# Side-chain replacements in a nanobody against holo-[acyl-carrier-protein] synthase

An arginine, next to a proline in a helix, sits amid the site considered here on bacterial holo-[acyl-carrier-protein] synthase. The binder is a nanobody of 119 residues. All structures and outcomes here are computed, with binding judged from modelled complexes and never measured.

Target sequence: MIIGLGIDIVDIARLEAIYSRFGRRFLEKIFTPRELSVLPDNALSHIAGRFAAKEAAVKALGTGFSRGIGPQDIETLRNENGDPQLHFLQQAALRAQSLGVARGHLSISHERSVAAAVVVLEA

Starting nanobody: EVQLVESGGGVVQPGGSLRLSCAASGSISSDSVMAWYRQAPGKQRELVALINSKGKTYSADSVKGRFTISRVNAKDTVYLQMNSLRPEDTALYYCYMQKIKDLYGVDYWGQGTLVTVSS

Structure prediction before any mutation:
Amino acid sequence: MIIGLGIDIVDIARLEAIYSRFGRRFLEKIFTPRELSVLPDNALSHIAGRFAAKEAAVKALGTGFSRGIGPQDIETLRNENGDPQLHFLQQAALRAQSLGVARGHLSISHERSVAAAVVVLEA
Amino acid sequence: EVQLVESGGGVVQPGGSLRLSCAASGSISSDSVMAWYRQAPGKQRELVALINSKGKTYSADSVKGRFTISRVNAKDTVYLQMNSLRPEDTALYYCYMQKIKDLYGVDYWGQGTLVTVSS
């Protein structure tokens, strides 16, 4: 049974402006250690897609980035087949468990100017 | 359950070197990320360096070129070689491990080892 759905679209140019101003300190606030360990250099569209995924995930949880839930509480990594996988940490994990989330589905798409992500949470 | 035990902290003069060690009670060879964090008095805990299971590393800009993280999976041990130490490197240094468990991630923290850089 579907218990959550979220979508988000990120303007890559706006994200580039934030990254240009704050540099790698921005990434360290948004991404988990595991996400940082696999980030390619100069991959702004990749970063935008991952950020959209985090936003979509917290929309699917029904909270947004609130109630102690921050971007580092949502982890998005690819499995061995290259498919994006969703993991919940800390306060996001508590929220997901309280909703009975057993499976999470994530899809990320990119275009020239935007990145989009969709999250579906199932019981 | 995994326990992380840090060692190698101490007092050094500016420009000195230290090597921190982190021994894990469980295997670190699978899809784990090992990292070092530090926390100075009155500051938030910050990432210092990390290394993934494939050996790829990342270091904070404040320590890049001076600190090197490494892992020896056969010994379940992670190291932080700290060179050209500065007073601002004074902090409690924590070993960290993150593992995947299905939909939910699991993280483990050590107790910390103190590094003091003073003249």

Residues are numbered sequentially along each chain, without an antibody numbering scheme. Each candidate makes one replacement in the template, meaning the best design so far, and is compared with it. The starting nanobody is the first template.

## Tyr58→Asn

What happens when Tyr58, in the binder's CDR2, becomes asparagine? The candidate comes out behind in the prediction. Tyrosine lies against the target's Arg24 and Glu28 and hydrogen-bonds to both, whereas the variant has no reliably modelled position. Asparagine can also form hydrogen bonds, but it probably lacks the reach and broad face to serve these helix residues.

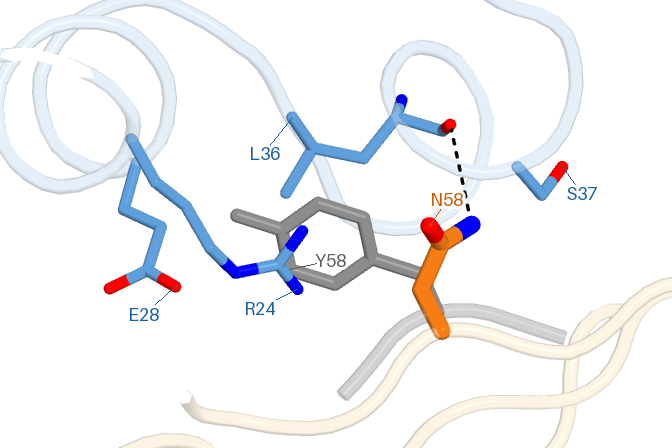
Tyr58→Asn near the target's Arg24 and Glu28, with the old side chain gray, the new one orange and target residues blue. Only one of the repeated predictions is pictured each time, with dashes for its possible hydrogen bonds; the text goes by what most predictions agree on, which may be fewer bonds.

## Leu50→Phe

How does phenylalanine fare in place of CDR2's Leu50? In the prediction it comes out behind. Leucine nestles against the target's Pro33, Leu36 and Ser37, and without it the complex becomes uncertain. Both side chains are hydrophobic, so the likely difficulty is fitting a larger, rigid ring against this helix.

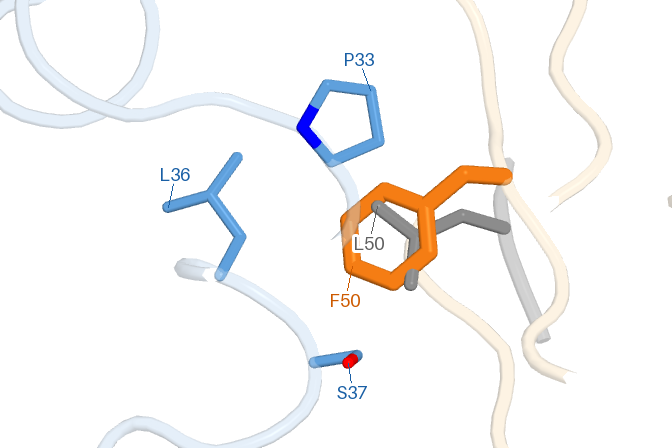
Leu50→Phe beside the target's Pro33, Leu36 and Ser37.

## Gly105→Tyr

And if CDR3's Gly105 becomes tyrosine? This candidate comes out behind the template in the prediction. Glycine makes a backbone-to-backbone hydrogen bond with Phe88, on a target strand. No dependable arrangement emerges with tyrosine, perhaps because so large a side chain cannot fit where the two backbones meet.

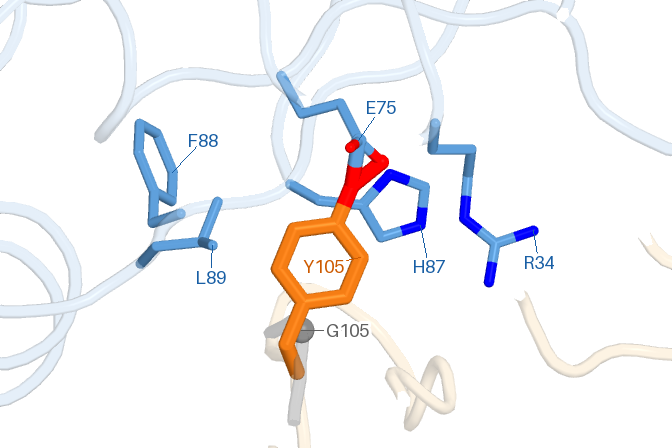
Gly105→Tyr with the target's His87, Phe88 and Leu89.

## Val33→Asp

What does aspartate do at the binder's Val33, in CDR1? It comes out behind in the prediction. Valine touches the target's Pro33 and Arg34, while the variant's placement is unresolved. An acid near arginine may look attractive, but covering a charged group with a nonpolar proline ring plausibly costs more than that pairing returns.

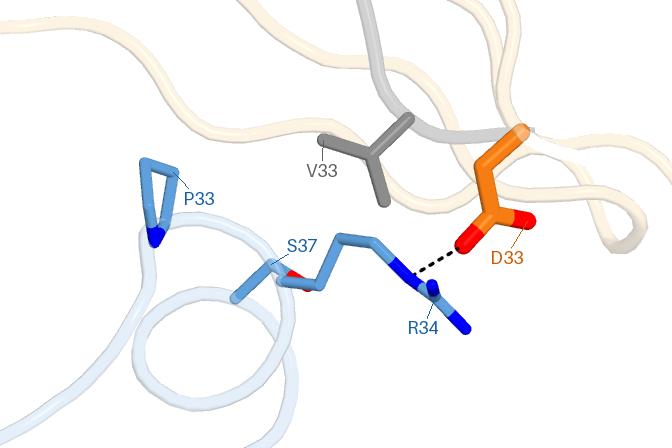
Val33→Asp next to the target's Pro33 and Arg34.

## Tyr104→Asp

How does the design respond to aspartate at CDR3's Tyr104? The prediction has it coming out behind. Tyrosine rests among the target's Phe88, Ala93, Ala96 and Gln97 and hydrogen-bonds to the backbone of Val101. The variant cannot be placed with confidence. A small, charged group is probably a poor filling for this largely nonpolar recess.

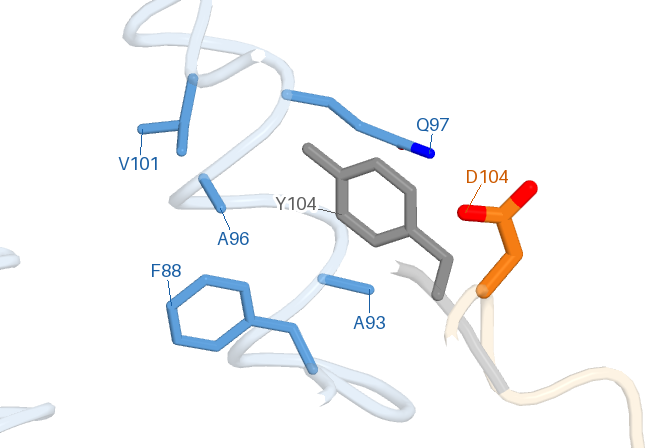
Tyr104→Asp, laid onto the earlier design's pose, among the target's Phe88, Ala93, Ala96, Gln97 and Val101.

## Ile100→Phe

What follows from exchanging CDR3's Ile100 for phenylalanine? The replacement comes out behind in the prediction. Isoleucine leans on the target's Arg34 and His87. An aromatic ring could in principle stack with either, yet no trustworthy complex results, which suggests that the space suits a more compact side chain.

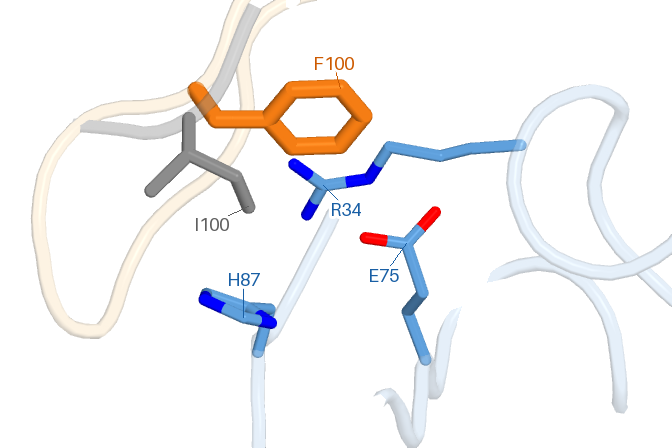
Ile100→Phe near the target's Arg34 and His87.

## Leu50→Met

Back in CDR2, how does methionine compare with Leu50? Methionine comes out behind in the prediction. Leucine's contacts with the target's Pro33, Leu36 and Ser37 give way to an ill-defined interface. Since neither a ring nor a flexible chain matches leucine, its branched shape seems to matter as well as its hydrophobicity.

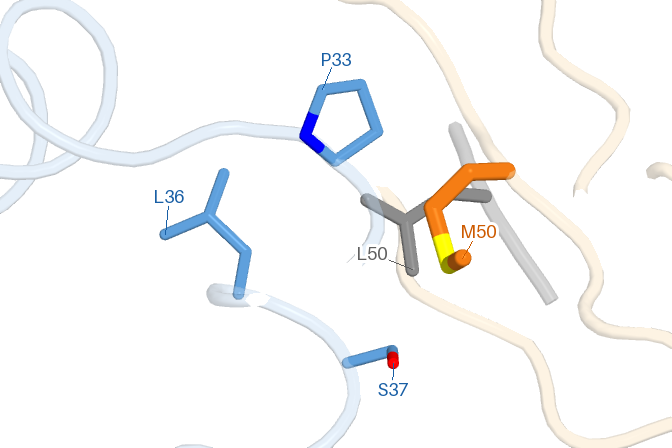
Leu50→Met against the target's Pro33, Leu36 and Ser37.

## Tyr58→Pro

What if the binder's Tyr58 becomes proline? That candidate comes out behind in the prediction. Proline cannot reproduce tyrosine's hydrogen bonds to the target's Arg24 and Glu28, and the model settles on no convincing arrangement. Like asparagine, it presumably falls short of these partners, and it may also strain the binder's backbone.

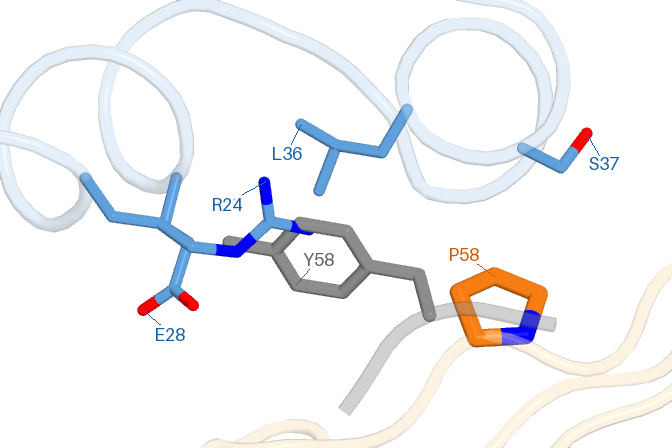
Tyr58→Pro with the target's Arg24, Glu28 and Leu36.

## Tyr104→Leu

Where does leucine at CDR3's position 104 leave the design? It comes out behind in the prediction. Tyrosine spans the target's Phe88, Ala93, Ala96 and Gln97, but the leucine variant's docking remains in doubt. Nonpolar character alone appears insufficient, and the recess may need the length and flatness of a ring.

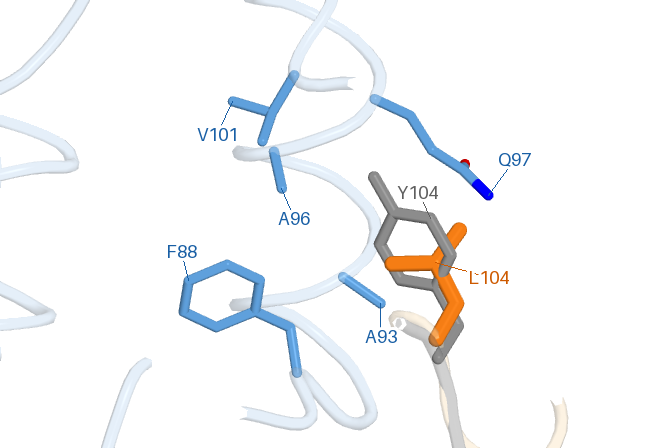
Tyr104→Leu among the target's Phe88, Ala93, Ala96 and Gln97.

## Asn52→Gln

What is the effect of lengthening CDR2's Asn52 to glutamine? The longer version comes out behind in the prediction. Asparagine sits against the target's Ser37, and the variant yields no credible complex. The amide is retained, so the extra carbon may simply carry it beyond a comfortable fit.

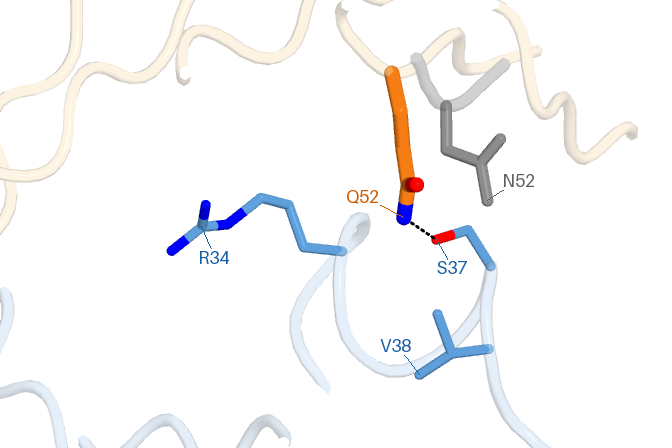
Asn52→Gln beside the target's Ser37 and Val38.

## Gly105→Ala

How does alanine do at the binder's Gly105? It comes out about level in the prediction. The backbone hydrogen bond to the target's Phe88 survives, and alanine adds a contact with Leu89. Meanwhile the binder's Leu103 loses touch with the target's Arg103, and the binder's Tyr104 with Ala96. Gain and losses may cancel, leaving room for a methyl group but no advantage. The template keeps glycine.

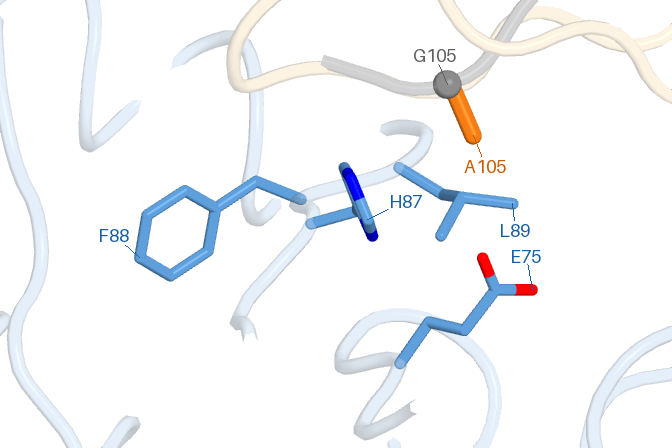
Gly105→Ala by the target's Phe88 and Leu89.

## Gln98→Glu

What happens when CDR3's Gln98 becomes glutamate? The candidate comes out ahead in the prediction and becomes the template. Glutamine touches the target's Arg34 and hydrogen-bonds to its backbone and to Glu75. Glutamate stays against Arg34, forms a salt bridge with it, hydrogen-bonds to it through the binder's backbone, and also touches Leu89.

There is a cost, because the hydrogen bond to Glu75 is replaced by two negative charges lying close together. The salt bridge presumably outweighs that repulsion.

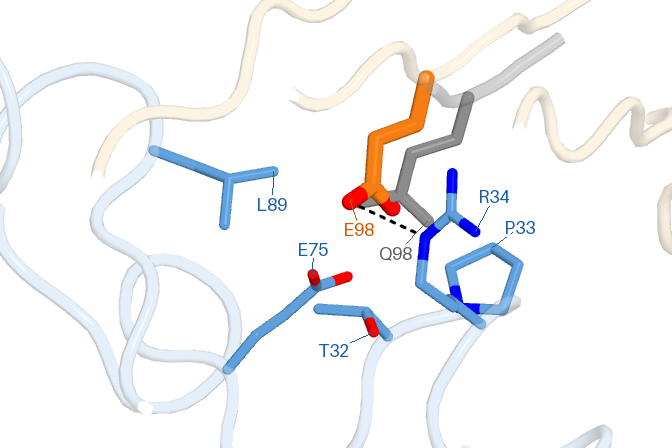
Gln98→Glu with the target's Arg34, Glu75 and Leu89.

## Tyr104→Phe

With Glu98 in place, what does removing the hydroxyl of the binder's Tyr104 do? Phenylalanine comes out ahead in the prediction and is carried forward. Its ring keeps the contacts with the target's Phe88, Ala93, Ala96 and Gln97. The hydrogen bond to Val101's backbone disappears, as does a contact the template makes between the binder's Tyr58 and the target's Leu36.

Those losses do not explain a gain, though shedding a partly buried polar group might. Taken with aspartate and leucine, the result points to the ring as the important feature.

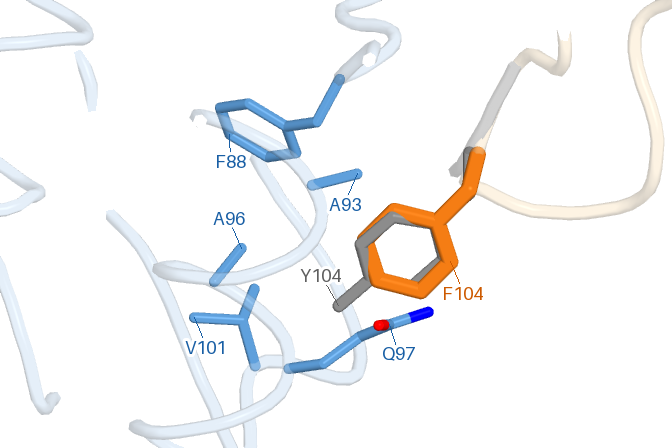
Tyr104→Phe among the target's Phe88, Ala93, Ala96, Gln97 and Val101.

## Glu98→Tyr

How does tyrosine compare with the binder's Glu98? It comes out far behind in the prediction. The salt bridge to the target's Arg34 is no longer possible, and the whole placement becomes unreliable. Neutral glutamine gives a well-defined interface here, so the ring's bulk between Arg34 and Glu75 probably adds to the loss of charge.

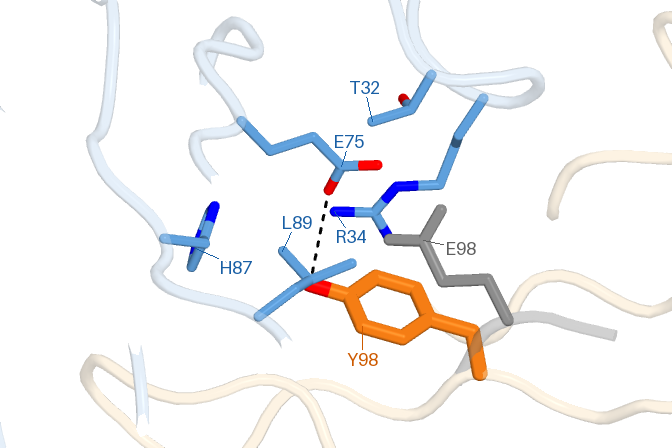
Glu98→Tyr near the target's Arg34 and Glu75.

## Asp107→Glu

What comes of lengthening CDR3's Asp107 to glutamate? This candidate comes out far ahead in the prediction and takes over as the template. Aspartate touches and hydrogen-bonds to Gln90, in a target loop. Glutamate keeps the hydrogen bond and now lies against Leu89, while a hydrogen bond between the binder's Gln44 and the target's Lys29 drops out.

The added carbon plausibly supplies nonpolar contact while letting the acid reach its partner, although so modest a change only partly accounts for the size of the gain.

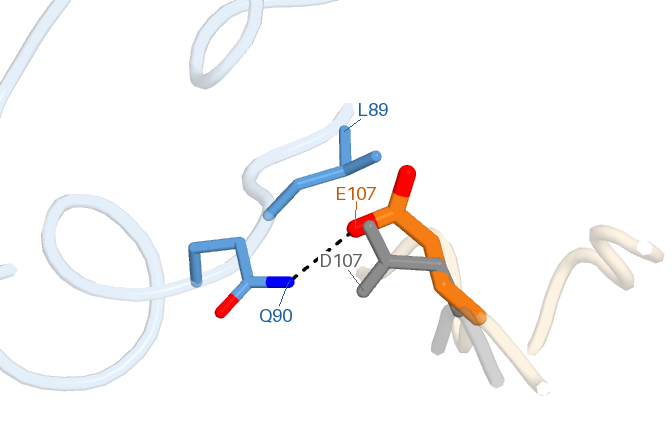
Asp107→Glu beside the target's Leu89 and Gln90.

## Ile100→Glu

And glutamate at the binder's Ile100? In the prediction it comes out far behind. Isoleucine contacts the target's Arg34 and His87, whereas glutamate only grazes Arg34 and forms no salt bridge. The binder's Asn52 also loses a hydrogen bond that the template makes to Ser37.

Contacts appear elsewhere, from the binder's Gln44, Asp102 and Leu103 to the target's Lys29, His87 and Phe88 respectively, but evidently do not compensate. Together with phenylalanine, this suggests a need for a compact, nonpolar side chain.

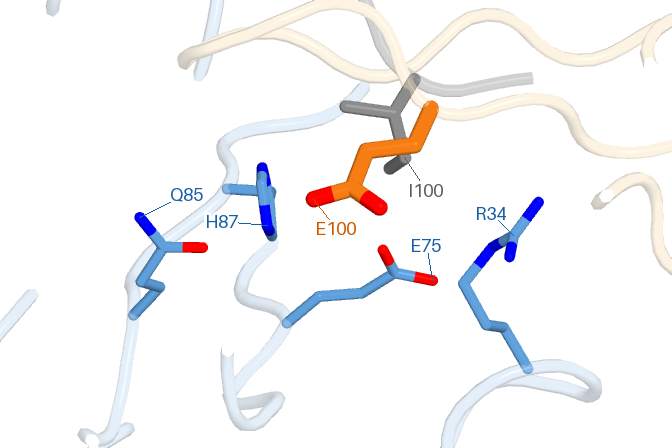
Ile100→Glu with the target's Arg34, Glu75 and His87.

## Asn52→Ile

How does isoleucine fare at CDR2's Asn52? The replacement comes out far behind in the prediction. In this template, asparagine both touches and hydrogen-bonds to the target's Ser37, which isoleucine scarcely reaches. The binder's Ala35 loses contact with Pro33, and its Leu103 trades the target's Ala102 for Phe88. With glutamine also behind, the position seems to want both a polar group and a short reach.

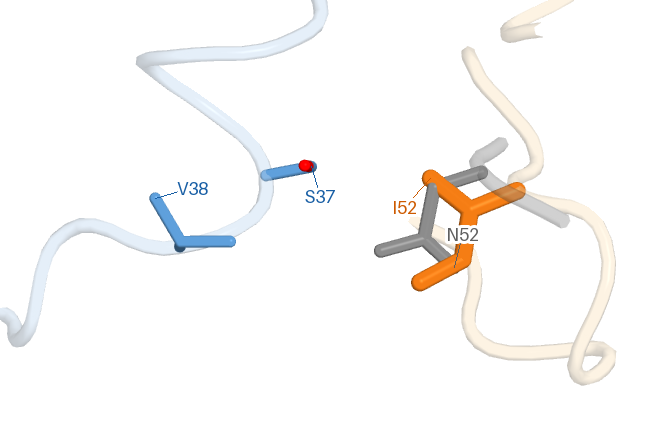
Asn52→Ile next to the target's Ser37 and Val38.

## The resulting design

The best design carries Gln98→Glu/Tyr104→Phe/Asp107→Glu, all in CDR3. It comes out far ahead of the starting nanobody in the prediction, with a confidently modelled interface.

Final nanobody: EVQLVESGGGVVQPGGSLRLSCAASGSISSDSVMAWYRQAPGKQRELVALINSKGKTYSADSVKGRFTISRVNAKDTVYLQMNSLRPEDTALYYCYMEKIKDLFGVEYWGQGTLVTVSS

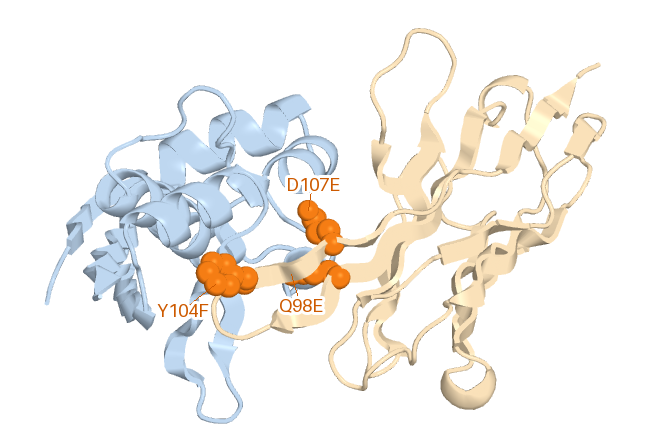
The whole final complex, with the target pale blue, the binder pale orange and the side chains that differ from the start as orange spheres.

## What this target wants from a binder

Around the target's Arg34, the predictions favor a glutamate at binder position 98 for a salt bridge, even with Glu75 nearby. They favor branched, nonpolar Val33 and Ile100 alongside it. Acids at those two positions do worse, so being near an arginine is not reason enough to add one.

Along the same helix, the favored binder residues are Leu50 against the target's Pro33, Leu36 and Ser37, and the short, polar Asn52 at Ser37. The binder's Tyr58 supplies the reach and hydrogen bonds for Arg24 and Glu28.

Around the target's Phe88, the models pair the backbone with binder positions 103 and 105, and glycine or alanine suits 105. They favor phenylalanine at 104 for the recess by Ala93 and Gln97, and glutamate at 107 to span Leu89 and Gln90.

The predictions argue against aromatic rings at binder positions 50, 98, 100 and 105, and against the smaller, nonaromatic side chains tried at 58 and 104. Even similar residues, such as methionine at 50 or glutamine at 52, are disfavored. Each predicted gain comes from a small adjustment of charge, polarity or length at an existing contact.